The target was the antibiotic biosynthesis monooxygenase of an unclassified Rhodococcus.

Target sequence: MTATNTTIGYIVFHYPTQGRTSDLTHRVETAVAALRSTSGCITADSWVTPDDDAVVATGRWQSEEALEASFATCREQGVDFHFDERERQPRRTFKLRPTTHSDCP

Starting nanobody, numbered sequentially: EVQLVESGGGLVQPGGSLRLSCVGSGRTSGFYWMGWYRQAPGQEPEFLARIYGDRFIEYADSVKGRFTISRDLAKSTVYLQMDYLKPEDTAVYYCNARDELTLEEAWGQGTQVTVSS

Predicted complex (target, then binder):
Amino acid sequence: MTATNTTIGYIVFHYPTQGRTSDLTHRVETAVAALRSTSGCITADSWVTPDDDAVVATGRWQSEEALEASFATCREQGVDFHFDERERQPRRTFKLRPTTHSDCP
Amino acid sequence: EVQLVESGGGLVQPGGSLRLSCVGSGRTSGFYWMGWYRQAPGQEPEFLARIYGDRFIEYADSVKGRFTISRDLAKSTVYLQMDYLKPEDTAVYYCNARDELTLEEAWGQGTQVTVSS
């Protein structure tokens, strides 16, 4: 396996409705735990930004296929990814490629 | 694999109404953005409306006030109510969905709407 092959990063920002950060965080933690249990998931973690502005999930998968399969598996198992009144705006989601080495800061 | 099927297109007189439906099949539970585009021959596709979840709606200025998007999450269906139709609304109308979790995107095959004066 080469260091530059297929590994994919993932980050999603959830924007909690005022007063709903704890509730949303518990749902995100449950989802992250389920994703971590799937084949091909290297890491999955959850975070809250300062001032409770966003609940963030991050992860890494062995491949884009593995990432897609993990979400499909979790959906089939009934993991809650619903967008509802706990979130004040649409989520921001990014798939991330590992950086290639560069000497330009 | 997600598939989207549009229906409700047809021939209508100016000033008339049509309601388009788009039904998703397969893995649709993660599609948070669903919406409608249209394309006349030789033209670029035009965004019309989209809905995120059941609350956040955006409309193109060209159709605001005449078109209404709505959604039934339980049925994986999005609707476009088109009122006061004009000949310039003649196009193939496409349903689009974007899986906000995996960023996968799906498009329907399109349904023809013809407004004939």
């Amino acid at each position: 396996m080469t260091a530059t092959n297929t590994t994919i990063g993932y980050i999603v920002f959830h924007y909690p409705t005022q007063g709903r950060t704890s509730d949303l965080t518990h749902r995100v933690e449950t989802a992250v735990a389920a994703l971590r249990s799937t084949s091909g998931c290297i890491t999955a973690d959850s975070w809250v930004t300062p001032d409770d502005d966003a609940v963030v999930a991050t992860g890494r998968w062995q491949s884009e296929e593995a990432l897609e399969a993990s979400f499909a598996t979790c959906r089939e198992q009934g993991v809650d990814f619903h967008f509802d009144e706990r979130e004040r705006q649409p989520r921001r989601t990014f798939k991330l490629r590992p950086t290639t080495h560069s000497d330009c800061p | 694999e997600v598939q989207l099927v549009e229906s409700g297109g047809g021939l209508v007189q100016p000033g008339g109404s049509l309601r388009l439906s788009c039904v998703g099949s397969g893995r649709t539970s993660g599609f948070y953005w669903m919406g409608w585009y249209r394309q006349a021959p030789g033209q670029e596709p035009e965004f019309l409306a989209r809905i995120y979840g059941d609350r956040f709606i955006e409309y193109a200025d060209s159709v605001k006030g005449r078109f209404t998007i709505s959604r039934d999450l339980a049925k994986s269906t999005v609707y476009l109510q088109m009122d006061y139709l004009k000949p310039e609304d003649t196009a193939v109308y496409y349903c689009n969905a974007r899986d906000e979790l995996t960023l996968e995107e799906a498009w329907g095959q399109g349904t023809q709407v013809t407004v004939s004066s």

None of these binders was made or assayed, so all structures and binding effects are computed predictions.

The first mutant carried Tyr52Trp, Asp54Glu and Arg55Tyr in CDR2. Tyr52 had rested on target Phe83 and Pro90, Asp54 had no stable contact, and Arg55 had grazed target Phe83, Asp84 and Glu87. With these mutations, engagement was predicted to be impaired, and the starting nanobody remained the working design. Trp52 kept both partners, while Glu54 and Tyr55 found none. Removing a positive charge near two acidic target residues may have contributed.

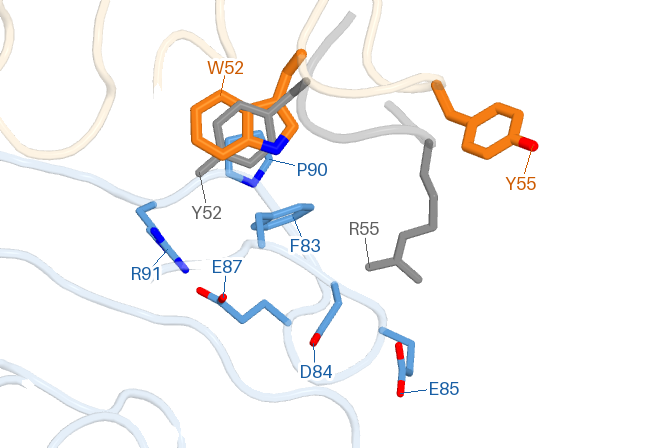
Tyr52Trp and Arg55Tyr near target Phe83, Asp84, Glu87 and Pro90, with old side chains gray, new ones orange and target residues blue. Only one of the repeated predictions is pictured each time, with dashes for its possible hydrogen bonds; only those that persist from model to model count as bonds in the text.

The second mutant paired Tyr52Trp, over target Phe83 and Pro90, with Asp99Asn in CDR3, where aspartate had formed a salt bridge with target Arg75. The pair made for a worse predicted binder. Trp52 again kept its contacts, but neutral Asn99 only brushed Arg75, and binder Tyr32 left Phe83. The missing salt bridge was a plausible cause.

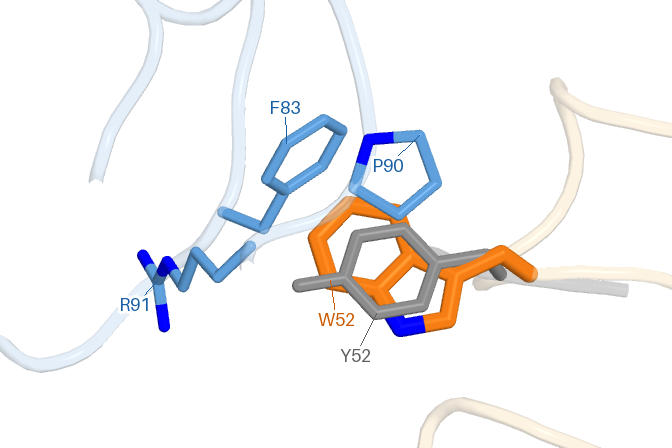
Tyr52Trp beside target Phe83, Pro90 and Arg91.

Arg55Asn and Phe56Gly came next. Arg55 had only skimmed the target, whereas Phe56 had lain against target loop residues Phe83, Gln89 and Pro90. The computed effect was to reduce binding. Neither new residue held a contact, and glycine, having no side chain, probably left the loop's nonpolar surface uncovered.

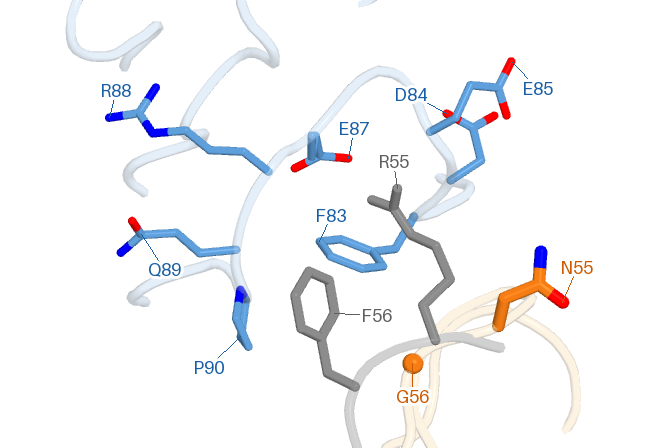
Phe56Gly and Arg55Asn near target Phe83, Gln89 and Pro90.

The fourth mutant combined Ser29Phe in CDR1 with Asp99Gly and Leu101Ser. Ser29 had grazed target Arg75, the partner of Asp99. Leu101 had packed against target Phe71 and Phe81 and made a backbone hydrogen bond to target Tyr10. Relative to the working design, predicted binding deteriorated sharply. The binder could not be placed reliably, so its new contacts were unknown. Removing both a charged and a hydrophobic anchor may have unseated CDR3.

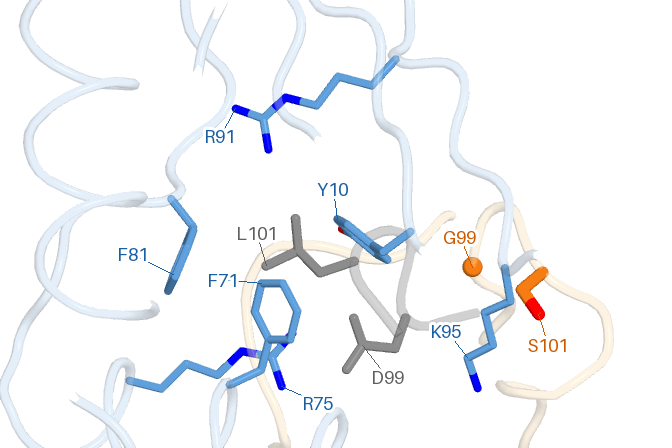
Leu101Ser and Asp99Gly, laid onto the earlier pose, near target Tyr10, Phe71, Arg75 and Phe81.

Arg55Lys, Phe56Tyr and Asp99Trp altered two residues facing the target's Phe83 loop and the one paired with its Arg75. With them, the modelled binder held the target less firmly. Lys55 made no lasting contact, Tyr56 kept only target Pro90, and binder Tyr32 lost Phe83. Trp99 lay against target Phe71 and Arg75, but that packing apparently did not repay the lost salt bridge and loop contacts.

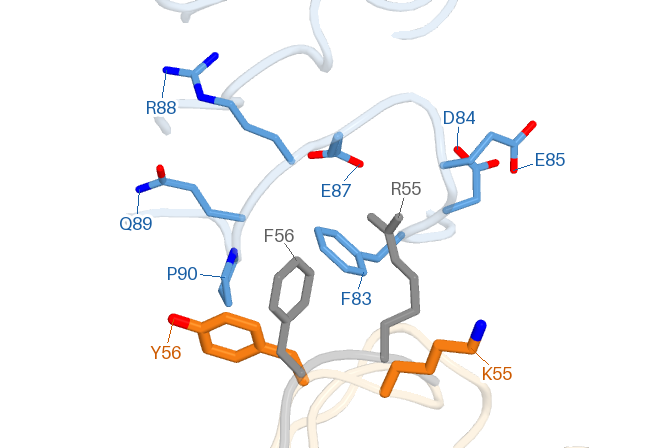
Phe56Tyr and Arg55Lys near target Phe83, Gln89 and Pro90.

Ser29Trp and Leu101Tyr enlarged the serine near target Arg75 and the leucine on target Phe71 and Phe81. The pair was of interest because it improved predicted binding, and this mutant became the working design. Trp29 packed against Arg75. Tyr101 kept leucine's contacts, added packing with target Val12, His14 and Arg91, and hydrogen-bonded to target His14, Arg27 and Arg91. A hydroxyl-tipped ring seemed to suit this partly polar pocket, although either mutation could have supplied the gain.

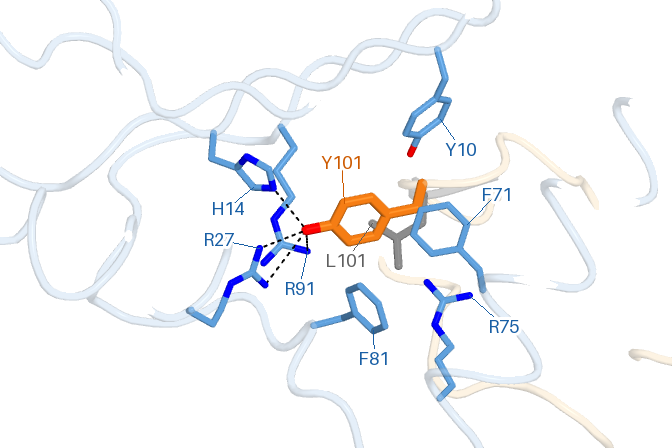
Leu101Tyr among target Tyr10, His14, Arg27, Phe71, Phe81 and Arg91.

The seventh mutant carried Tyr52Gln, over target Phe83 and Pro90, and Leu103Tyr, where leucine had lain on target strand residues Thr93 and Lys95. On taking both, the binder was expected to engage far more weakly. Gln52 kept its partners, while Tyr103 packed against Thr93 and hydrogen-bonded to its backbone but left Lys95. In CDR1, Phe31 gained contacts as Trp29 and Tyr32 lost theirs, and binder Tyr101 lost its bond to target Arg27, suggesting a widely disturbed fit.

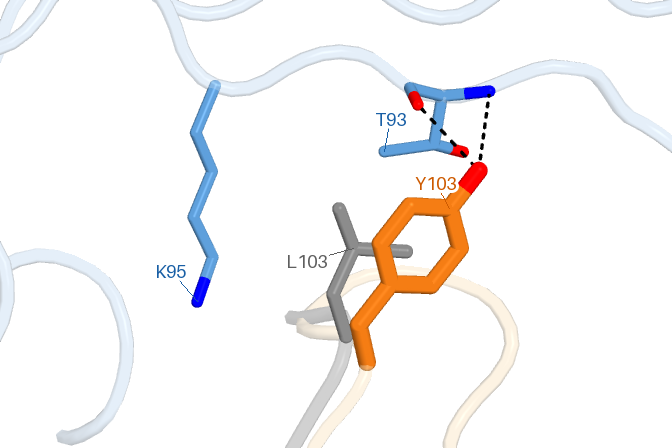
Leu103Tyr beside target Thr93 and Lys95.

Tyr32Ala, Phe56Ile and Asp99Trp replaced two rings that had touched target Phe83, along with the partner of target Arg75. They made for a far worse predicted binder. No dependable bound arrangement emerged, perhaps because aromatic packing and a salt bridge were removed together.

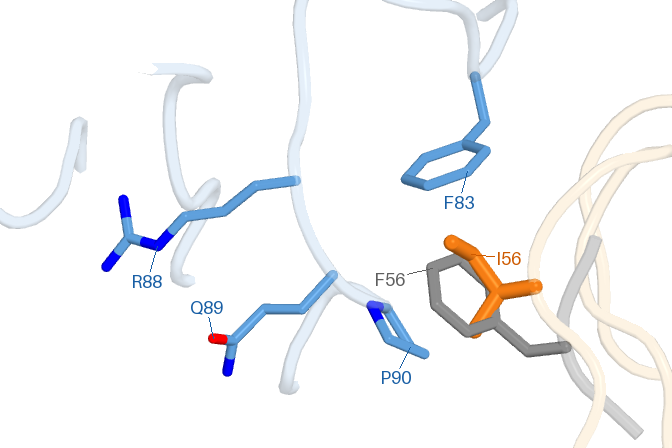
Phe56Ile with target Phe83, Arg88, Gln89 and Pro90.

Arg27Glu, Gly30Ile and Tyr52Arg followed. Binder Arg27 had sat near the like-charged target Arg75, which Gly30 grazed, and Tyr52 had covered target Phe83 and Pro90. The net effect was to reduce predicted binding. Glu27 and Ile30 found no partner, Arg52 kept only Pro90, binder Trp33 lost Pro90, and binder Tyr101 lost its hydrogen bond to target Arg91. Reversing the charge at position 27 created no salt bridge, and arginine probably covered the nonpolar patch poorly.

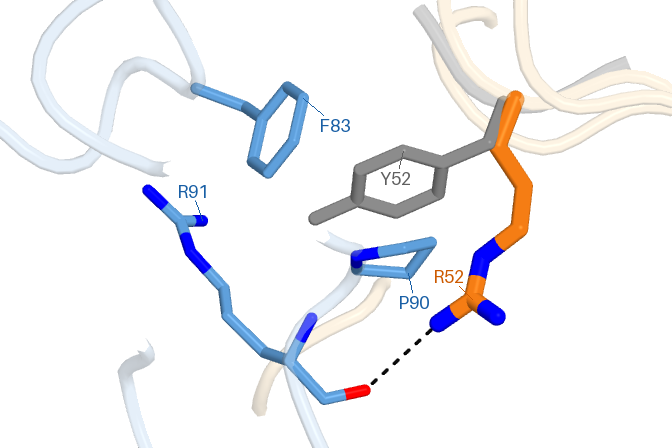
Tyr52Arg beside target Phe83, Pro90 and Arg91.

The tenth mutant carried Arg98Gln and Glu100Asp in CDR3. Arg98 had no stable contact, while Glu100 had a salt bridge to target Arg91 and a backbone hydrogen bond to target Thr93. Relative to the working design, computed binding improved, and both mutations were kept. Asp100 preserved both interactions, Gln98 made none, and binder Tyr101 lost its hydrogen bond to Arg91, so the contacts did not explain the gain. Less positive charge near an arginine-rich site may have helped.

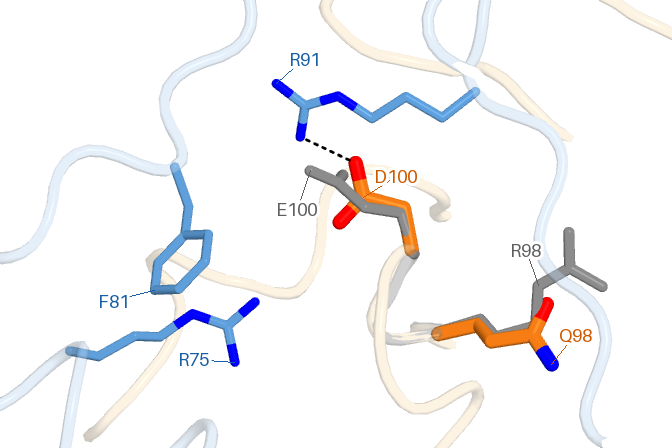
Glu100Asp and Arg98Gln with target Arg75, Phe81 and Arg91.

Tyr32Met and Tyr101Gln replaced the rings lying on target Phe83 and in the target's His14 pocket. With them, the binder was predicted to hold about as firmly, and the working design stayed unchanged. Met32 still touched Phe83, whereas Gln101 kept only target Phe71 and the backbone bond to target Tyr10. A new salt bridge from binder Arg27 to target Glu76, and packing of binder Thr102 on target Leu67, may have offset the losses.

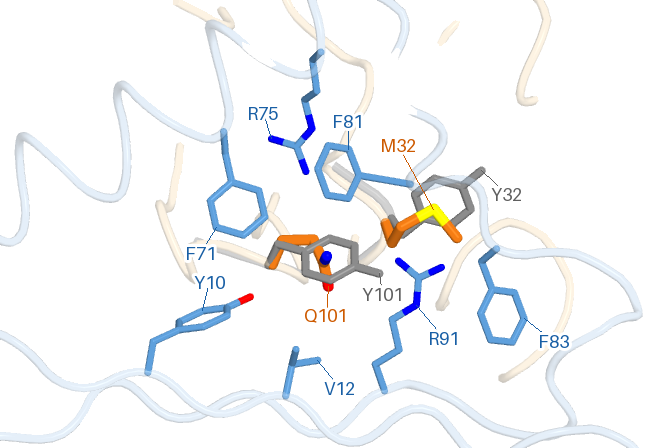
Tyr101Gln and Tyr32Met near target Tyr10, Phe71, Phe81 and Phe83.

Trp29Phe, Tyr52Trp and Tyr101Leu changed the residues on target Arg75, on target Phe83 and Pro90, and in the His14 pocket. This set was instructive because it impaired modelled binding. Trp52 kept its partners, but Phe29 left Arg75, Leu101 lacked tyrosine's extra contacts, and binder Thr102 left target Glu68. These losses apparently went uncompensated.

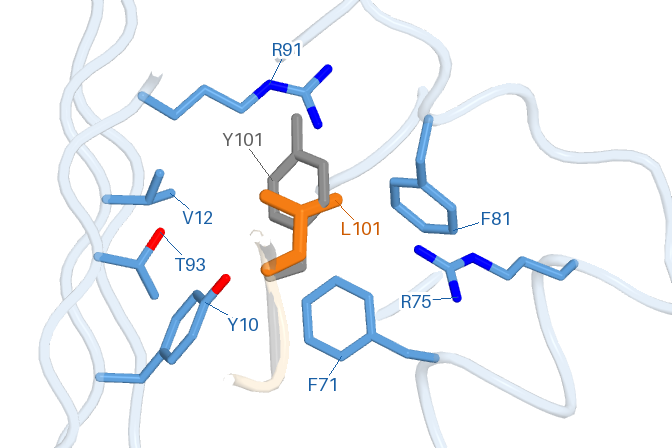
Tyr101Leu among target Tyr10, Val12, Phe71, Phe81 and Arg91.

The next mutant carried Gly30Trp, Tyr32Met and Glu104Gly. Gly30 had grazed target Arg75, Tyr32 had touched target Phe83, and Glu104 had pressed against the like-charged target Glu68. With all three, engagement was predicted to be enhanced, and they entered the working design. Trp30 lay on target helix residues Ala72 and Arg75, Met32 kept Phe83, and Gly104 made no contact. Binder Arg27 moved from near Arg75 into a salt bridge with target Glu76. Added packing and reduced repulsion were both plausible contributors.

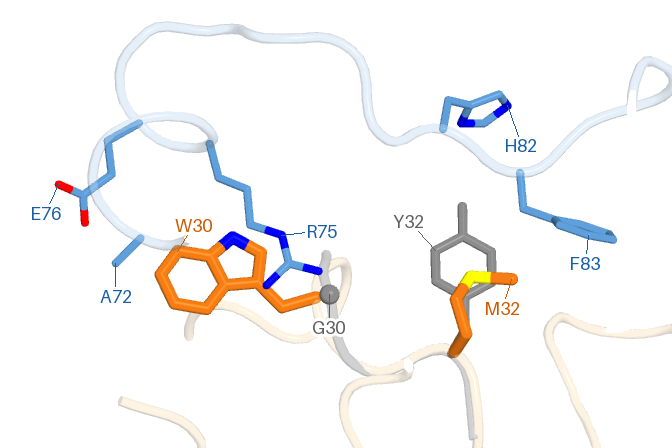
Gly30Trp and Tyr32Met near target Ala72, Arg75, Glu76 and Phe83.

Phe56Tyr, Asp100Glu and Leu103Pro altered residues that had contacted, respectively, the target's Phe83 loop, its Arg91 and Thr93, and its Thr93 and Lys95. They made for a much worse predicted binder. The nanobody shifted, Tyr56 kept only target Gln89 and Pro90, and Pro103 lost contact. Binder positions 99 and 100 lost their salt bridges, and 100 and 101 their backbone bonds. Proline, which restricts the backbone, may have distorted CDR3.

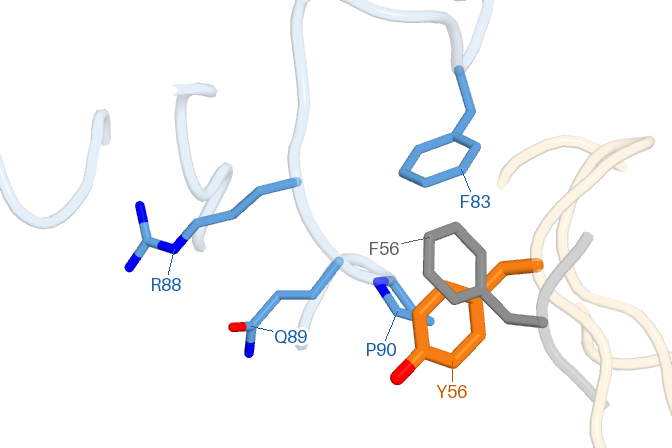
Phe56Tyr beside target Phe83, Arg88, Gln89 and Pro90.

Tyr101Val and Leu103Phe replaced the pocket tyrosine and the leucine on target Thr93 and Lys95. Their computed effect was to reduce binding greatly. Val101 touched only target Phe71, while Phe103 spanned target Thr93, Phe94 and Lys95. The binder shifted, gaining some packing but losing the salt bridges of its Arg27, Asp99 and Asp100. Short, branched valine may have seated CDR3 poorly, since it lost the bond to target Tyr10 that leucine and glutamine had kept.

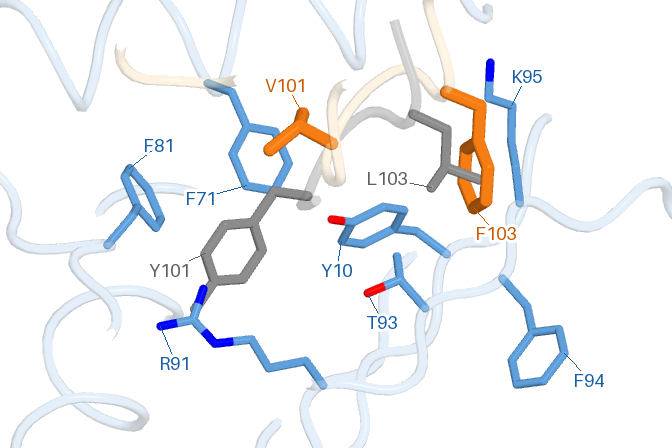
Tyr101Val and Leu103Phe near target Tyr10, Phe71, Thr93, Phe94 and Lys95.

Arg27Lys, Tyr52Val and Leu103Asp changed the partners of target Glu76, of target Phe83 and Pro90, and of target Thr93 and Lys95. Against the working design, predicted binding deteriorated steeply. Lys27 scarcely reached Glu76, although Val52 kept its contacts. Asp103 formed a salt bridge with Lys95 but lay near target Glu64 and Glu68, and binder Thr102 lost its backbone bond to Lys95. Repulsion may have outweighed the new attraction.

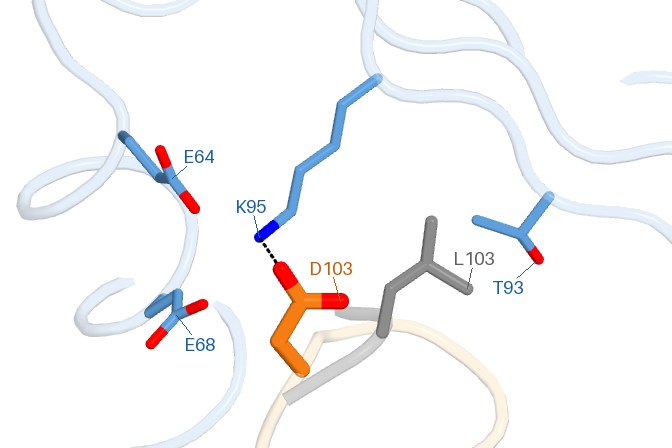
Leu103Asp among target Glu64, Glu68, Thr93 and Lys95.

Met32Gly and Tyr52Asp replaced two residues on target Phe83, the second of which also covered target Pro90. With them, the modelled binder held the target far less firmly. Gly32 lost contact, Asp52 kept only Phe83, and binder Trp30 left target Ala72. A new hydrogen bond from binder Arg55 to the backbone of target Glu87 apparently could not replace the nonpolar packing.

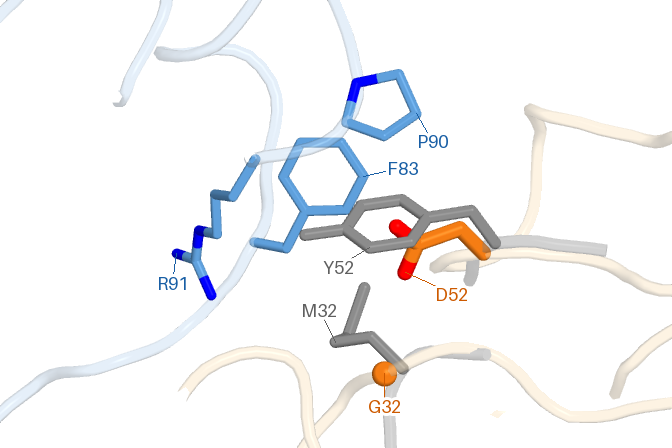
Tyr52Asp and Met32Gly near target Phe83, Pro90 and Arg91.

The best design was the thirteenth mutant, predicted to bind far better than the start, with a confidently modelled interface. It carried Ser29Trp, Gly30Trp, Tyr32Met, Arg98Gln, Glu100Asp, Leu101Tyr and Glu104Gly.

Final sequence: EVQLVESGGGLVQPGGSLRLSCVGSGRTWWFMWMGWYRQAPGQEPEFLARIYGDRFIEYADSVKGRFTISRDLAKSTVYLQMDYLKPEDTAVYYCNAQDDYTLGEAWGQGTQVTVSS

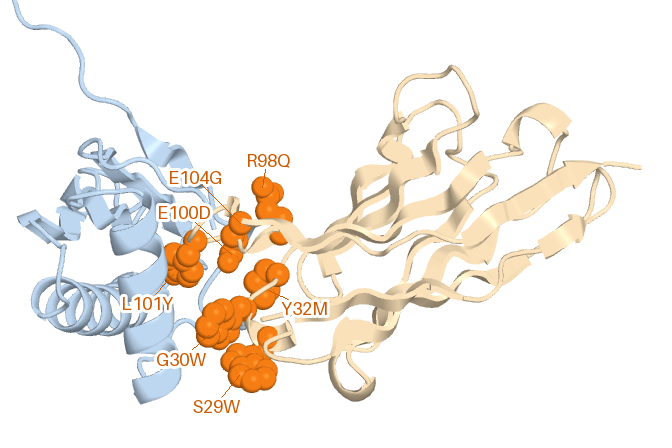
The final complex, with the target pale blue, the binder pale orange and side chains that differ from the start as orange spheres.

The predictions favored a CDR3 held by backbone hydrogen bonds from positions 100, 101 and 102 to target Thr93, Tyr10 and Lys95, with aspartates at 99 and 100 pairing with target Arg75 and Arg91. Tyrosine at 101 made the fullest pocket contacts, although glutamine was tolerated in one combination, and leucine suited 103. They also favored nonpolar cover of target Phe83 and Pro90 by binder Trp33, Tyr52, Phe56 and methionine or tyrosine at 32, with binder Trp30 on the target helix and binder Arg27 paired with target Glu76.

Because mutations always came in groups, individual roles remained inferences. Within that limit, the predictions argued against removing the binder's Asp99, replacing its Tyr52, Phe56 or Leu103, shrinking position 101 to serine or valine, and placing acidic side chains near target Glu64 and Glu68.